Target, a rhodanese-like domain-containing protein from Actinomycetes: MRVLSLSGSAVENRPVAPWRAHPVRDAWIELDALRGIDCSAGNLVCALPPAAFWGTEPTRYTRRGHIPGSVNVPARELFSDDGLIRPPAEIAQRYRDAGTDLGREVILYCGGGISATVNALALAAAGVENVRVYDGSLEEWSADPTLPLLVGYSEGGRR

Starting design, a 63-residue minibinder: METPKEIAEKFQSFFELFKLFDDDDRKFPKSARKKLKKKRSEDFQEMLELIREARRKKRKKEE

Computed backbone of the complex, before any changes:
Amino acid sequence: MRVLSLSGSAVENRPVAPWRAHPVRDAWIELDALRGIDCSAGNLVCALPPAAFWGTEPTRYTRRGHIPGSVNVPARELFSDDGLIRPPAEIAQRYRDAGTDLGREVILYCGGGISATVNALALAAAGVENVRVYDGSLEEWSADPTLPLLVGYSEGGRR
Amino acid sequence: METPKEIAEKFQSFFELFKLFDDDDRKFPKSARKKLKKKRSEDFQEMLELIREARRKKRKKEE
Repeated sequence: MRVLSLSGSAVENRPVAPWRAHPVRDAWIELDALRGIDCSAGNLVCALPPAAFWGTEPTRYTRRGHIPGSVNVPARELFSDDGLIRPPAEIAQRYRDAGTDLGREVILYCGGGISATVNALALAAAGVENVRVYDGSLEEWSADPTLPLLVGYSEGGRR
Repeated sequence: METPKEIAEKFQSFFELFKLFDDDDRKFPKSARKKLKKKRSEDFQEMLELIREARRKKRKKEE
């Protein structure tokens, strides 16, 4: 109970809810900023199940598939068969196995920006703090026909 | 819910909730998804801050 907000909650150091508001803004990225980022191979990560990532099944989104250059670390696979979250070291290894460089910023997305928060918390528990979630995810990305999406198992996909 | 154990339990509960709404969520109406997304934002930010702070303090003590 000592890592807790006891020191923060007992003291009115700043007038406004100071620290909580700022970390919130750092945890998200929006479309315009995402399009301006150099998408390093492996550091744009899709949290959807493989079938949705590869676009082999219909979805509720305008177009199926994944953002070019992204890799797949499904949120569901971060839990063991017992339903327990996997240990932090295994979480980190799964990202590395997918090709993610955990020393660089990791940007997460999914379909509606919900599942990706699971991945972000798992990474935080593994000590990876340079992580943001693309809130609009495929619901937004797929609706804009000027934005590329790839289907199929081709990892070296086109733009 | 400030102890390491309480943080871990909330973390696990958060994962169980969002695991149910993983992937496509075609089963759920749009209004239910919007409610989940709002709760997601509130709980996610709180949990992220708690986890990061806990790890930062642990790192300082081990140094």

The site centres on a largely hydrophobic helical face of the target, running from Ile114 to Ala125. Target Phe79 and Ile85 lie on one side and Trp28 on the other, with Arg60, Arg76, Glu129 and Asp135 around the rim. The binder covers it with two helices joined by a loop. All structures and effects on binding described here are computed, and none has been measured. Each candidate is built on, and compared with, the best design so far, called the template.

The first candidate is T3S/Q12F/R33G/K57E. Binder Gln12 hydrogen-bonds to the backbone of target Gly83, and Arg33 lies against the like-charged target Arg60; Thr3 and Lys57 make no lasting contact. The combination is predicted to be damaging. No reliable binding pose emerges, so the cause is uncertain, although glycine at 33 may destabilize the second helix.

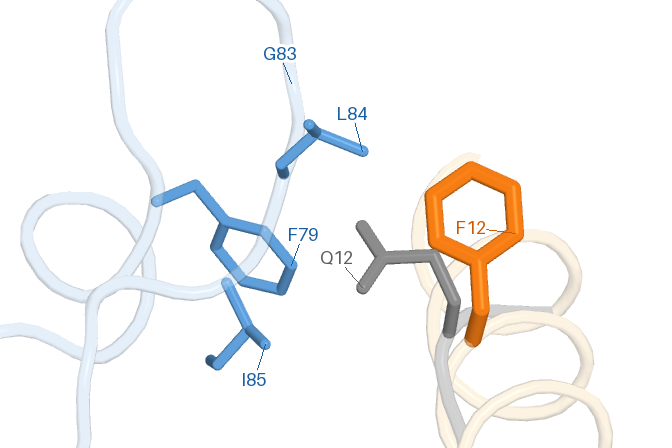
Q12F near target Phe79, Gly83, Leu84 and Ile85, with the old side chain gray, the new one orange and target residues blue, as in all close-ups. Throughout, dashed lines are the polar contacts of just the one model drawn; some don't hold up in repeat predictions, and the text doesn't count them.

F18M/D25P alters binder Phe18, which rests on target Ile114 from the first helix, and loop residue Asp25, which grazes target Arg60. Predicted affinity increases, and this becomes the template. The binder shifts: Met18 retains Ile114, Pro25 meets target Tyr61, and binder Phe11 and Phe21 reach Phe79 and Ile114, respectively. Flexible methionine may allow better seating, or proline may stiffen the loop.

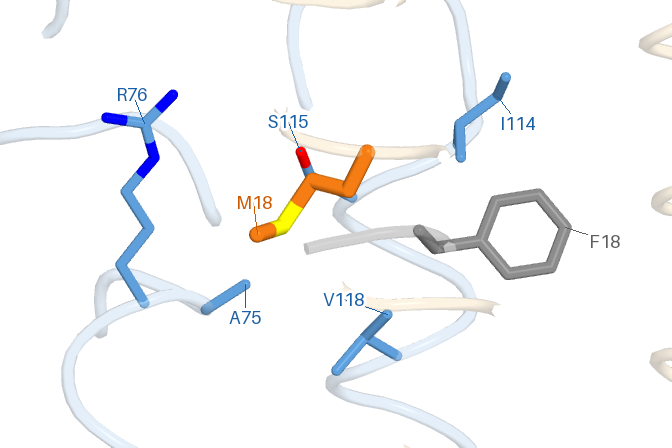
F18M among target Ala75, Arg76, Ile114, Ser115 and Val118.

In F15L/D23E, the original Phe15 lies against target Arg76 and Phe79, while Asp23 forms a salt bridge with Arg76. The candidate comes out behind in the prediction. The pose moves, Leu15 touches Phe79 and Val118, and Glu23 finds no regular partner. Losing either the aromatic ring or the salt bridge could be responsible.

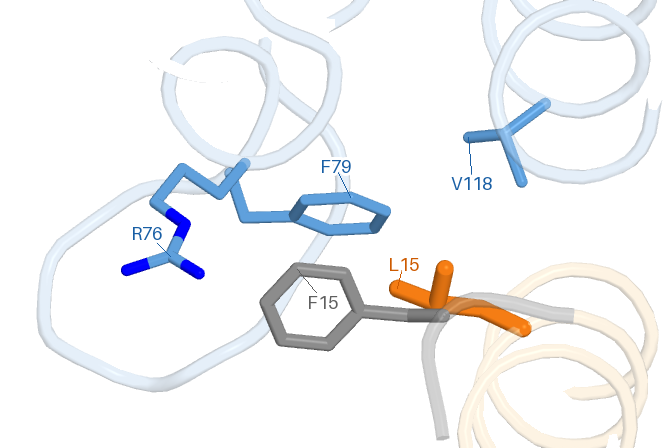
F15L beside target Arg76, Phe79 and Val118.

F11M/F21Y replaces two binder rings: Phe11, set among target Phe79, Ile85, Leu121 and Ala122, and Phe21, on Ile114. The pair is predicted to be tolerated, with no clear gain, and the template stays. Met11 keeps all but Phe79, and Tyr21 adds a hydrogen bond to target Glu139. Position 11 apparently need not be aromatic.

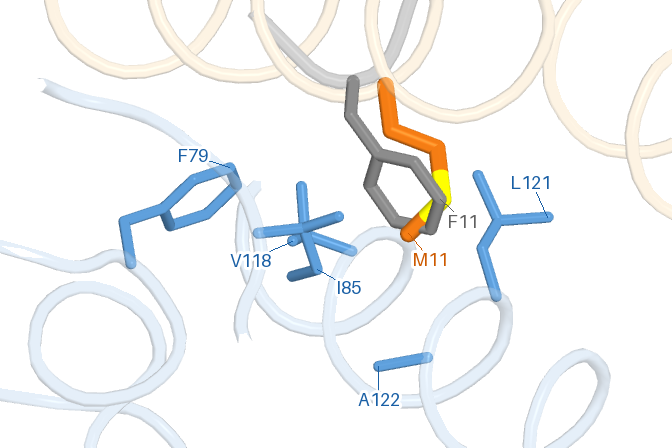
F11M with target Phe79, Ile85, Val118, Leu121 and Ala122.

Q12K/F21Y/M47T/R55N spans both helices. Binder Gln12 touches target Gly83, Phe21 touches Ile114 and Met47 touches Leu121; Arg55 lies on Ala125 and Gly127, hydrogen-bonding to the Ala125 backbone. The set is expected to enhance affinity and is carried forward. Lys12 has no persistent contact and Thr47 keeps Leu121. Tyr21 now hydrogen-bonds to target Arg60, and Asn55 to Glu129 and the Ala124 backbone. These rim bonds may help, though F21Y brought no evident gain when paired with F11M.

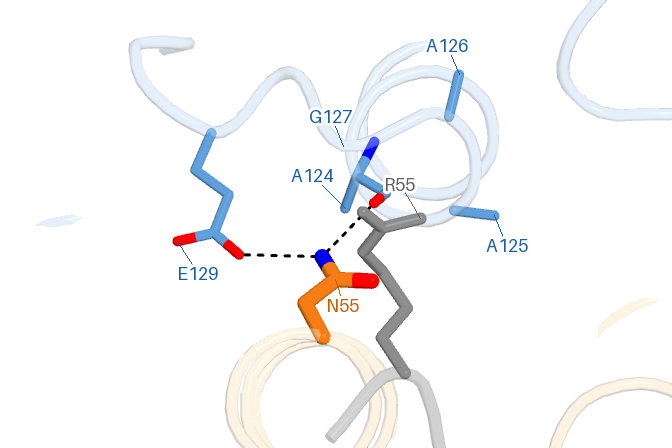
R55N near target Ala124, Ala125, Ala126, Gly127 and Glu129.

The next candidate is F11Q/Y21H/R40Q. Binder Phe11 occupies the hydrophobic patch around target Ile85 and Leu121, and Tyr21 contacts Arg60 and Ile114. Arg40 lies across target Trp28, Ile114 and Thr117, bonding to the Gly113 backbone and pairing with Asp135. Predicted affinity decreases sharply. Gln11 retains only Ile85, His21 loses Arg60, and Gln40 hydrogen-bonds to Thr117 and the Ile114 backbone but gives up the salt bridge. A polar amide at 11 is probably a poor match for its nonpolar surroundings, though all three substitutions may contribute.

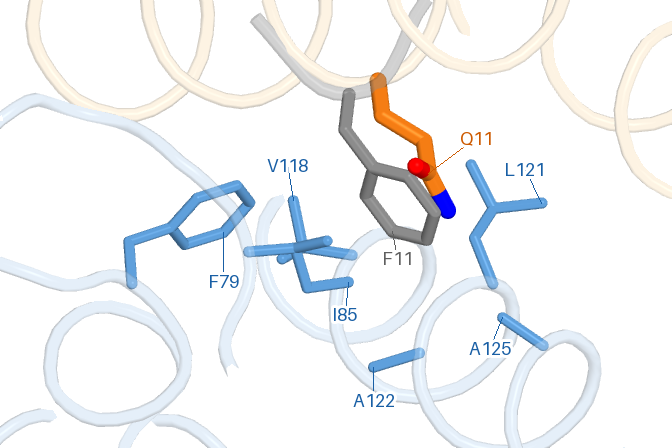
F11Q with target Phe79, Ile85, Val118, Leu121, Ala122 and Ala125.

F15W/F44T/R52E involves binder Phe15, on target Phe79 and Gly83; Phe44, in a pocket of Ala27, Trp28, Thr117, Ala120 and Leu121; and Arg52, bonded to the Glu129 backbone. These changes are expected to reduce affinity. Trp15 keeps only Phe79, and Thr44 only Trp28 and Thr117. Glu52 gains a salt bridge to target Arg25 but sits near the like-charged Glu129. An underfilled pocket is one likely cost.

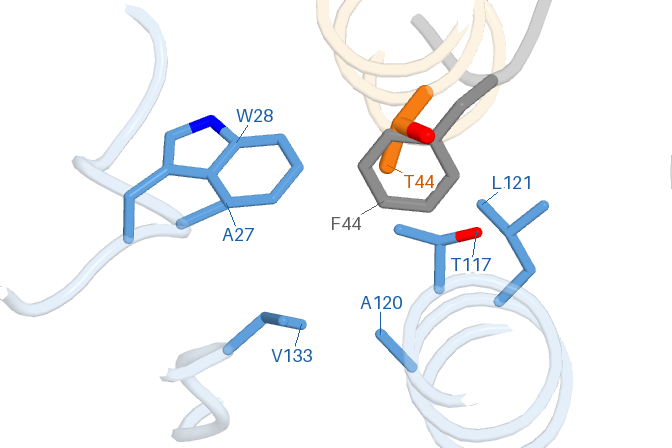
F44T among target Ala27, Trp28, Thr117, Ala120, Leu121 and Val133.

In F15Y/P25S/Q45F, Phe15 again starts on target Phe79 and Gly83, Pro25 rests on Arg60, and Gln45 has no regular partner. Predicted affinity is essentially unchanged, so the template is kept. Tyr15 preserves both contacts, suggesting that a six-membered ring suits this spot. Ser25 only brushes Arg60, while Phe45 reaches target Val24, Arg25 and Trp28 without a net benefit.

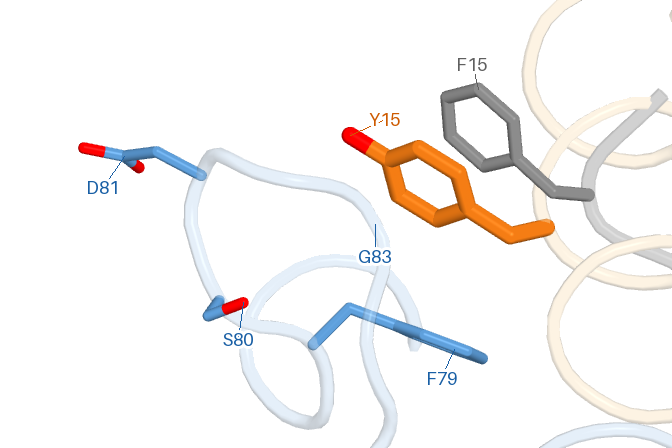
F15Y near target Phe79, Ser80, Asp81 and Gly83.

D22E/F44W/I51R changes binder Asp22, paired with target Arg76; Phe44, in its pocket; and Ile51, on Leu121, Ala124 and Ala125. The result falls far behind in the prediction, and no dependable pose is found. Tryptophan may be too large for the pocket, and arginine brings charge to a nonpolar surface, but neither explanation can be checked against contacts.

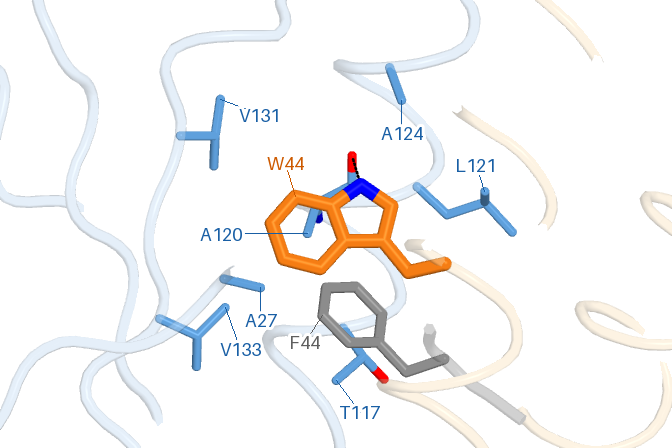
F44W with target Ala27, Thr117, Ala120, Leu121, Ala124, Val131 and Val133.

F15H/L36F/F44L/N55Y replaces the rings on target Phe79 and in the Trp28 pocket, along with Leu36, which skims Ile114, and Asn55, which bonds to Ala124 and Glu129. Predicted affinity decreases. His15 loses Gly83, and Leu44 no longer reaches Ala27 or Ala120. Phe36 settles on Ile114, and Tyr55 trades its predecessor's hydrogen bonds for contact with target Pro88 and Ala125. The added packing at the edges seems not to repay the losses.

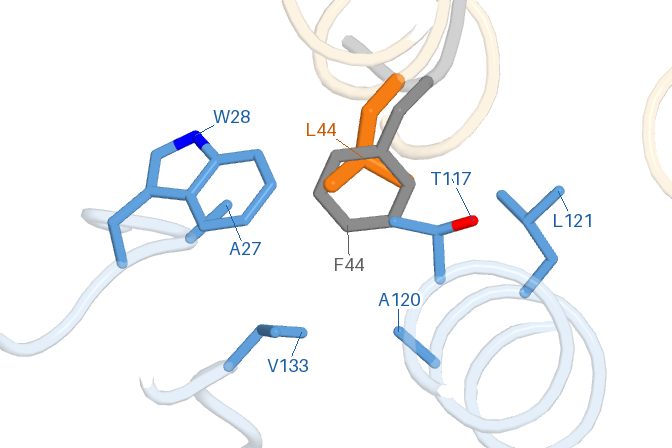
F44L among target Ala27, Trp28, Thr117, Ala120, Leu121 and Val133.

L36M/R40W/F44N/L48I runs along the second helix, where Leu36 lies near target Ile114, Arg40 pairs with Asp135, Phe44 fills the pocket and Leu48 touches Leu121. It is predicted to be severely damaging. The model yields no trustworthy pose; a small polar residue at 44 and a bulky one at 40 could each disrupt the centre of the interface.

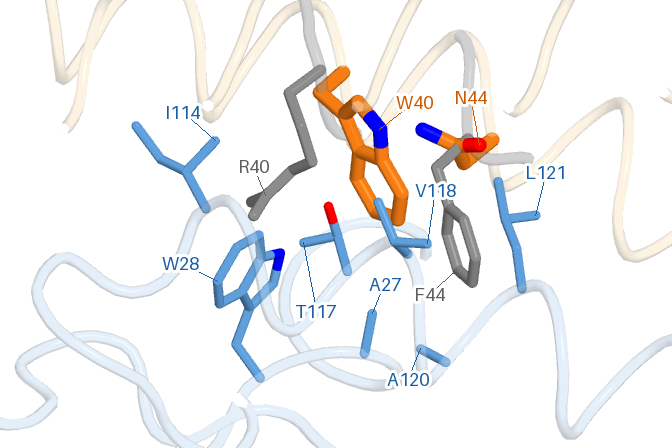
R40W and F44N with target Ala27, Trp28, Ile114, Thr117, Val118, Ala120 and Leu121.

R26L/R52N removes two binder arginines: Arg26, in marginal contact with target Arg60, and Arg52, which lies on Glu129 and bonds to its backbone. The prediction shows little difference, and the template stands. Both new residues make only glancing contacts, and binder Asn55 loses its bond to Glu129. These rim interactions appear dispensable.

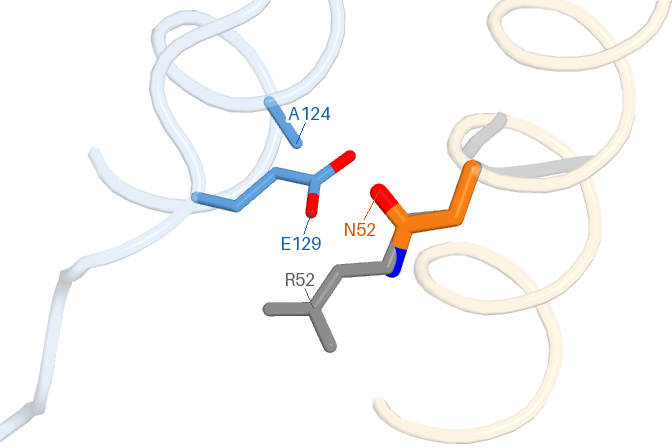
R52N near target Ala124 and Glu129, with the old binder superimposed on the new pose.

M18Y/P25W alters Met18, which in this template touches target Ala75, Arg76 and Ser115, and Pro25, on Arg60. The pair is expected to reduce affinity. Trp25 stays on Arg60, but Tyr18 loses Ala75, and neighbouring binder Leu17 leaves Ile114. As with the original phenylalanine, a rigid ring at 18 may fit less well than methionine, though the loop substitution could also matter.

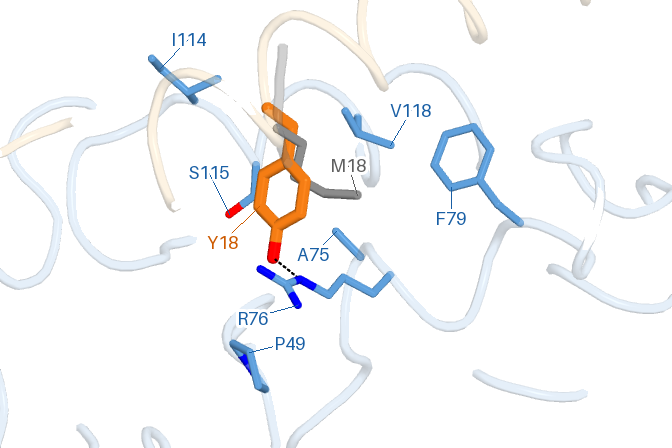
M18Y with target Pro49, Ala75, Arg76, Phe79, Ile114, Ser115 and Val118.

F11L/F15A/N55T changes the two phenylalanines that touch target Phe79, and the asparagine bonded to Ala124 and Glu129. This candidate comes out behind in the prediction. Leu11 no longer reaches Ala122 or Ala125, Ala15 loses Gly83, and Thr55 keeps only the Ala124 bond. New salt bridges from binder Asp23 to Arg76 and binder Arg56 to Glu129 apparently cannot offset the thinner hydrophobic cover.

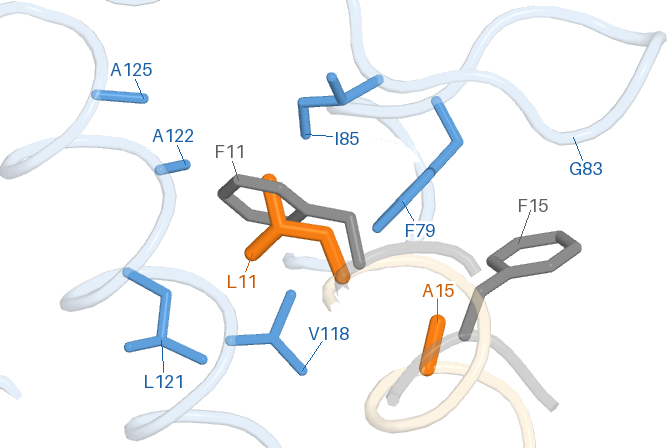
F11L and F15A near target Phe79, Gly83, Ile85, Val118, Leu121, Ala122 and Ala125.

In F11I/F14L/R40F, the residues replaced are Phe11, in the target's Ile85 patch; Phe14, on Val118 and Leu121; and Arg40, bonded to Gly113 and Asp135. The set is predicted to be tolerated but does not displace the template. Ile11 holds Phe79, Ile85 and Leu121, Leu14 makes only light contact, and Phe40 covers Ile114 and Thr117. The salt bridge from position 40 thus seems inessential, perhaps because nonpolar packing can stand in for it.

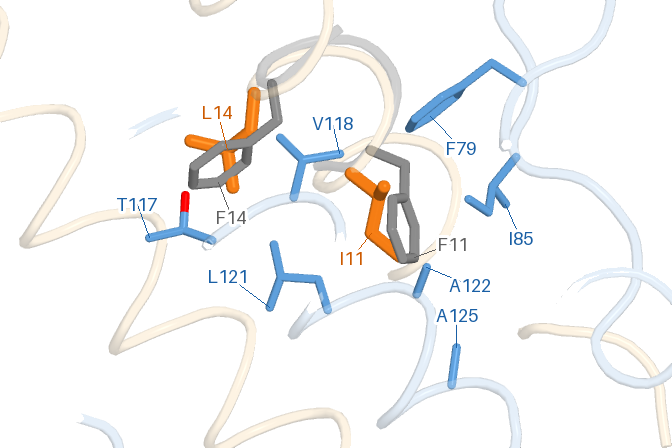
F11I and F14L with target Phe79, Ile85, Thr117, Val118, Leu121, Ala122 and Ala125.

F15S/F44M/I51L concerns Phe15 on target Phe79 and Gly83, Phe44 in the pocket, and Ile51 on Leu121, Ala124 and Ala125. Predicted affinity decreases. Ser15 keeps only Phe79; Met44 reaches target Val133 but loses Ala27, Ala120 and Leu121; and Leu51 also lets go of Leu121. Shape, as well as hydrophobicity, appears to matter here.

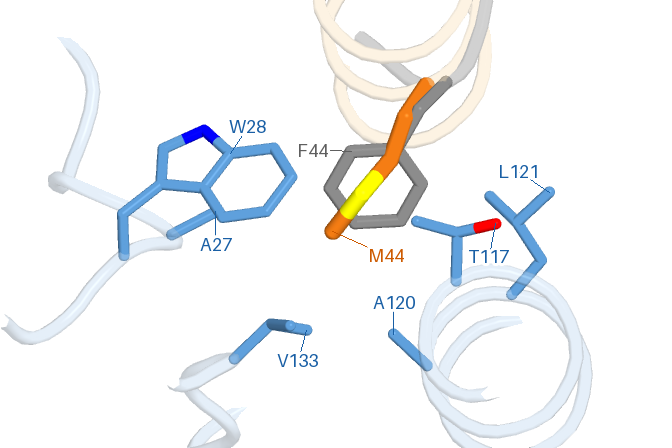
F44M among target Ala27, Trp28, Thr117, Ala120, Leu121 and Val133.

F11M/F14L/R26E replaces Phe11 in the target's Ile85 patch, Phe14 on Val118 and Leu121, and Arg26 at the fringe of Arg60. The combination is predicted to be advantageous and becomes the template. Met11 contacts Ile85, Leu121 and Ala122, Leu14 lies on Thr117 and Val118, and Glu26 has no lasting partner. Binder Thr3 now reaches Ile85, and Phe15 regains Arg76. F11M and F14L each appeared in a neutral candidate, so the gain may arise from their joint repacking or from removing positive charge near Arg60; the contacts do not decide this.

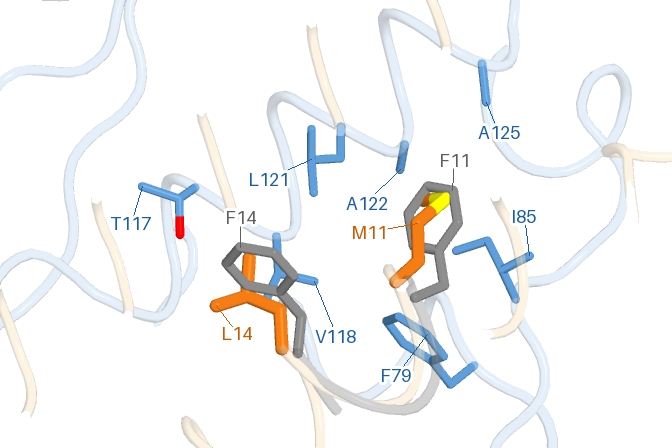
F11M and F14L with target Phe79, Ile85, Thr117, Val118, Leu121, Ala122 and Ala125.

This design, carrying F11M/Q12K/F14L/F18M/F21Y/D25P/R26E/M47T/R55N, is the best overall. It comes out far ahead of the start in the prediction, and its interface is modelled with confidence.

Final sequence: METPKEIAEKMKSLFELMKLYDDDPEKFPKSARKKLKKKRSEDFQETLELIREANRKKRKKEE

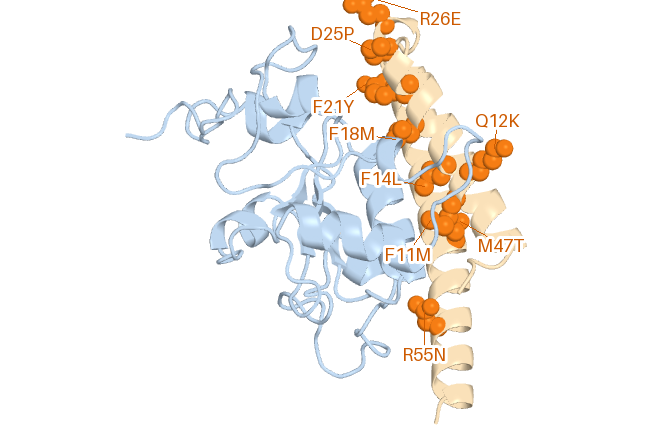
The final complex, with the target pale blue, the binder pale orange and side chains that differ from the start as orange spheres.

The predictions favor a closely fitted hydrophobic core, although substitutions were always made in groups and the preferences at single positions are inferences. Binder position 44 wants phenylalanine in the pocket between target Trp28 and Leu121, since every candidate with another residue there fell behind. Position 15 favors phenylalanine or tyrosine against target Phe79. Methionine suits positions 11 and 18, and leucine suits 14, along the target's Ile85 patch and Ile114–Ala122 helix. Isoleucine at 51 covers Leu121 and Ala124.

Around this core, the favored design keeps Tyr21 on target Ile114, Lys37 and Arg40 paired with Asp135, Asp23 paired with Arg76, and Asn55 bonded to Ala124 and Glu129. Phenylalanine is accommodated at 40, and positions 26, 45 and 52 allow some variation. The predictions argue against polar or charged residues at 11, 44 and 51, smaller side chains at 15 and 44, tryptophan at 15, 40 and 44, and rings at 18. They also discourage trading core packing for extra contacts at the rim.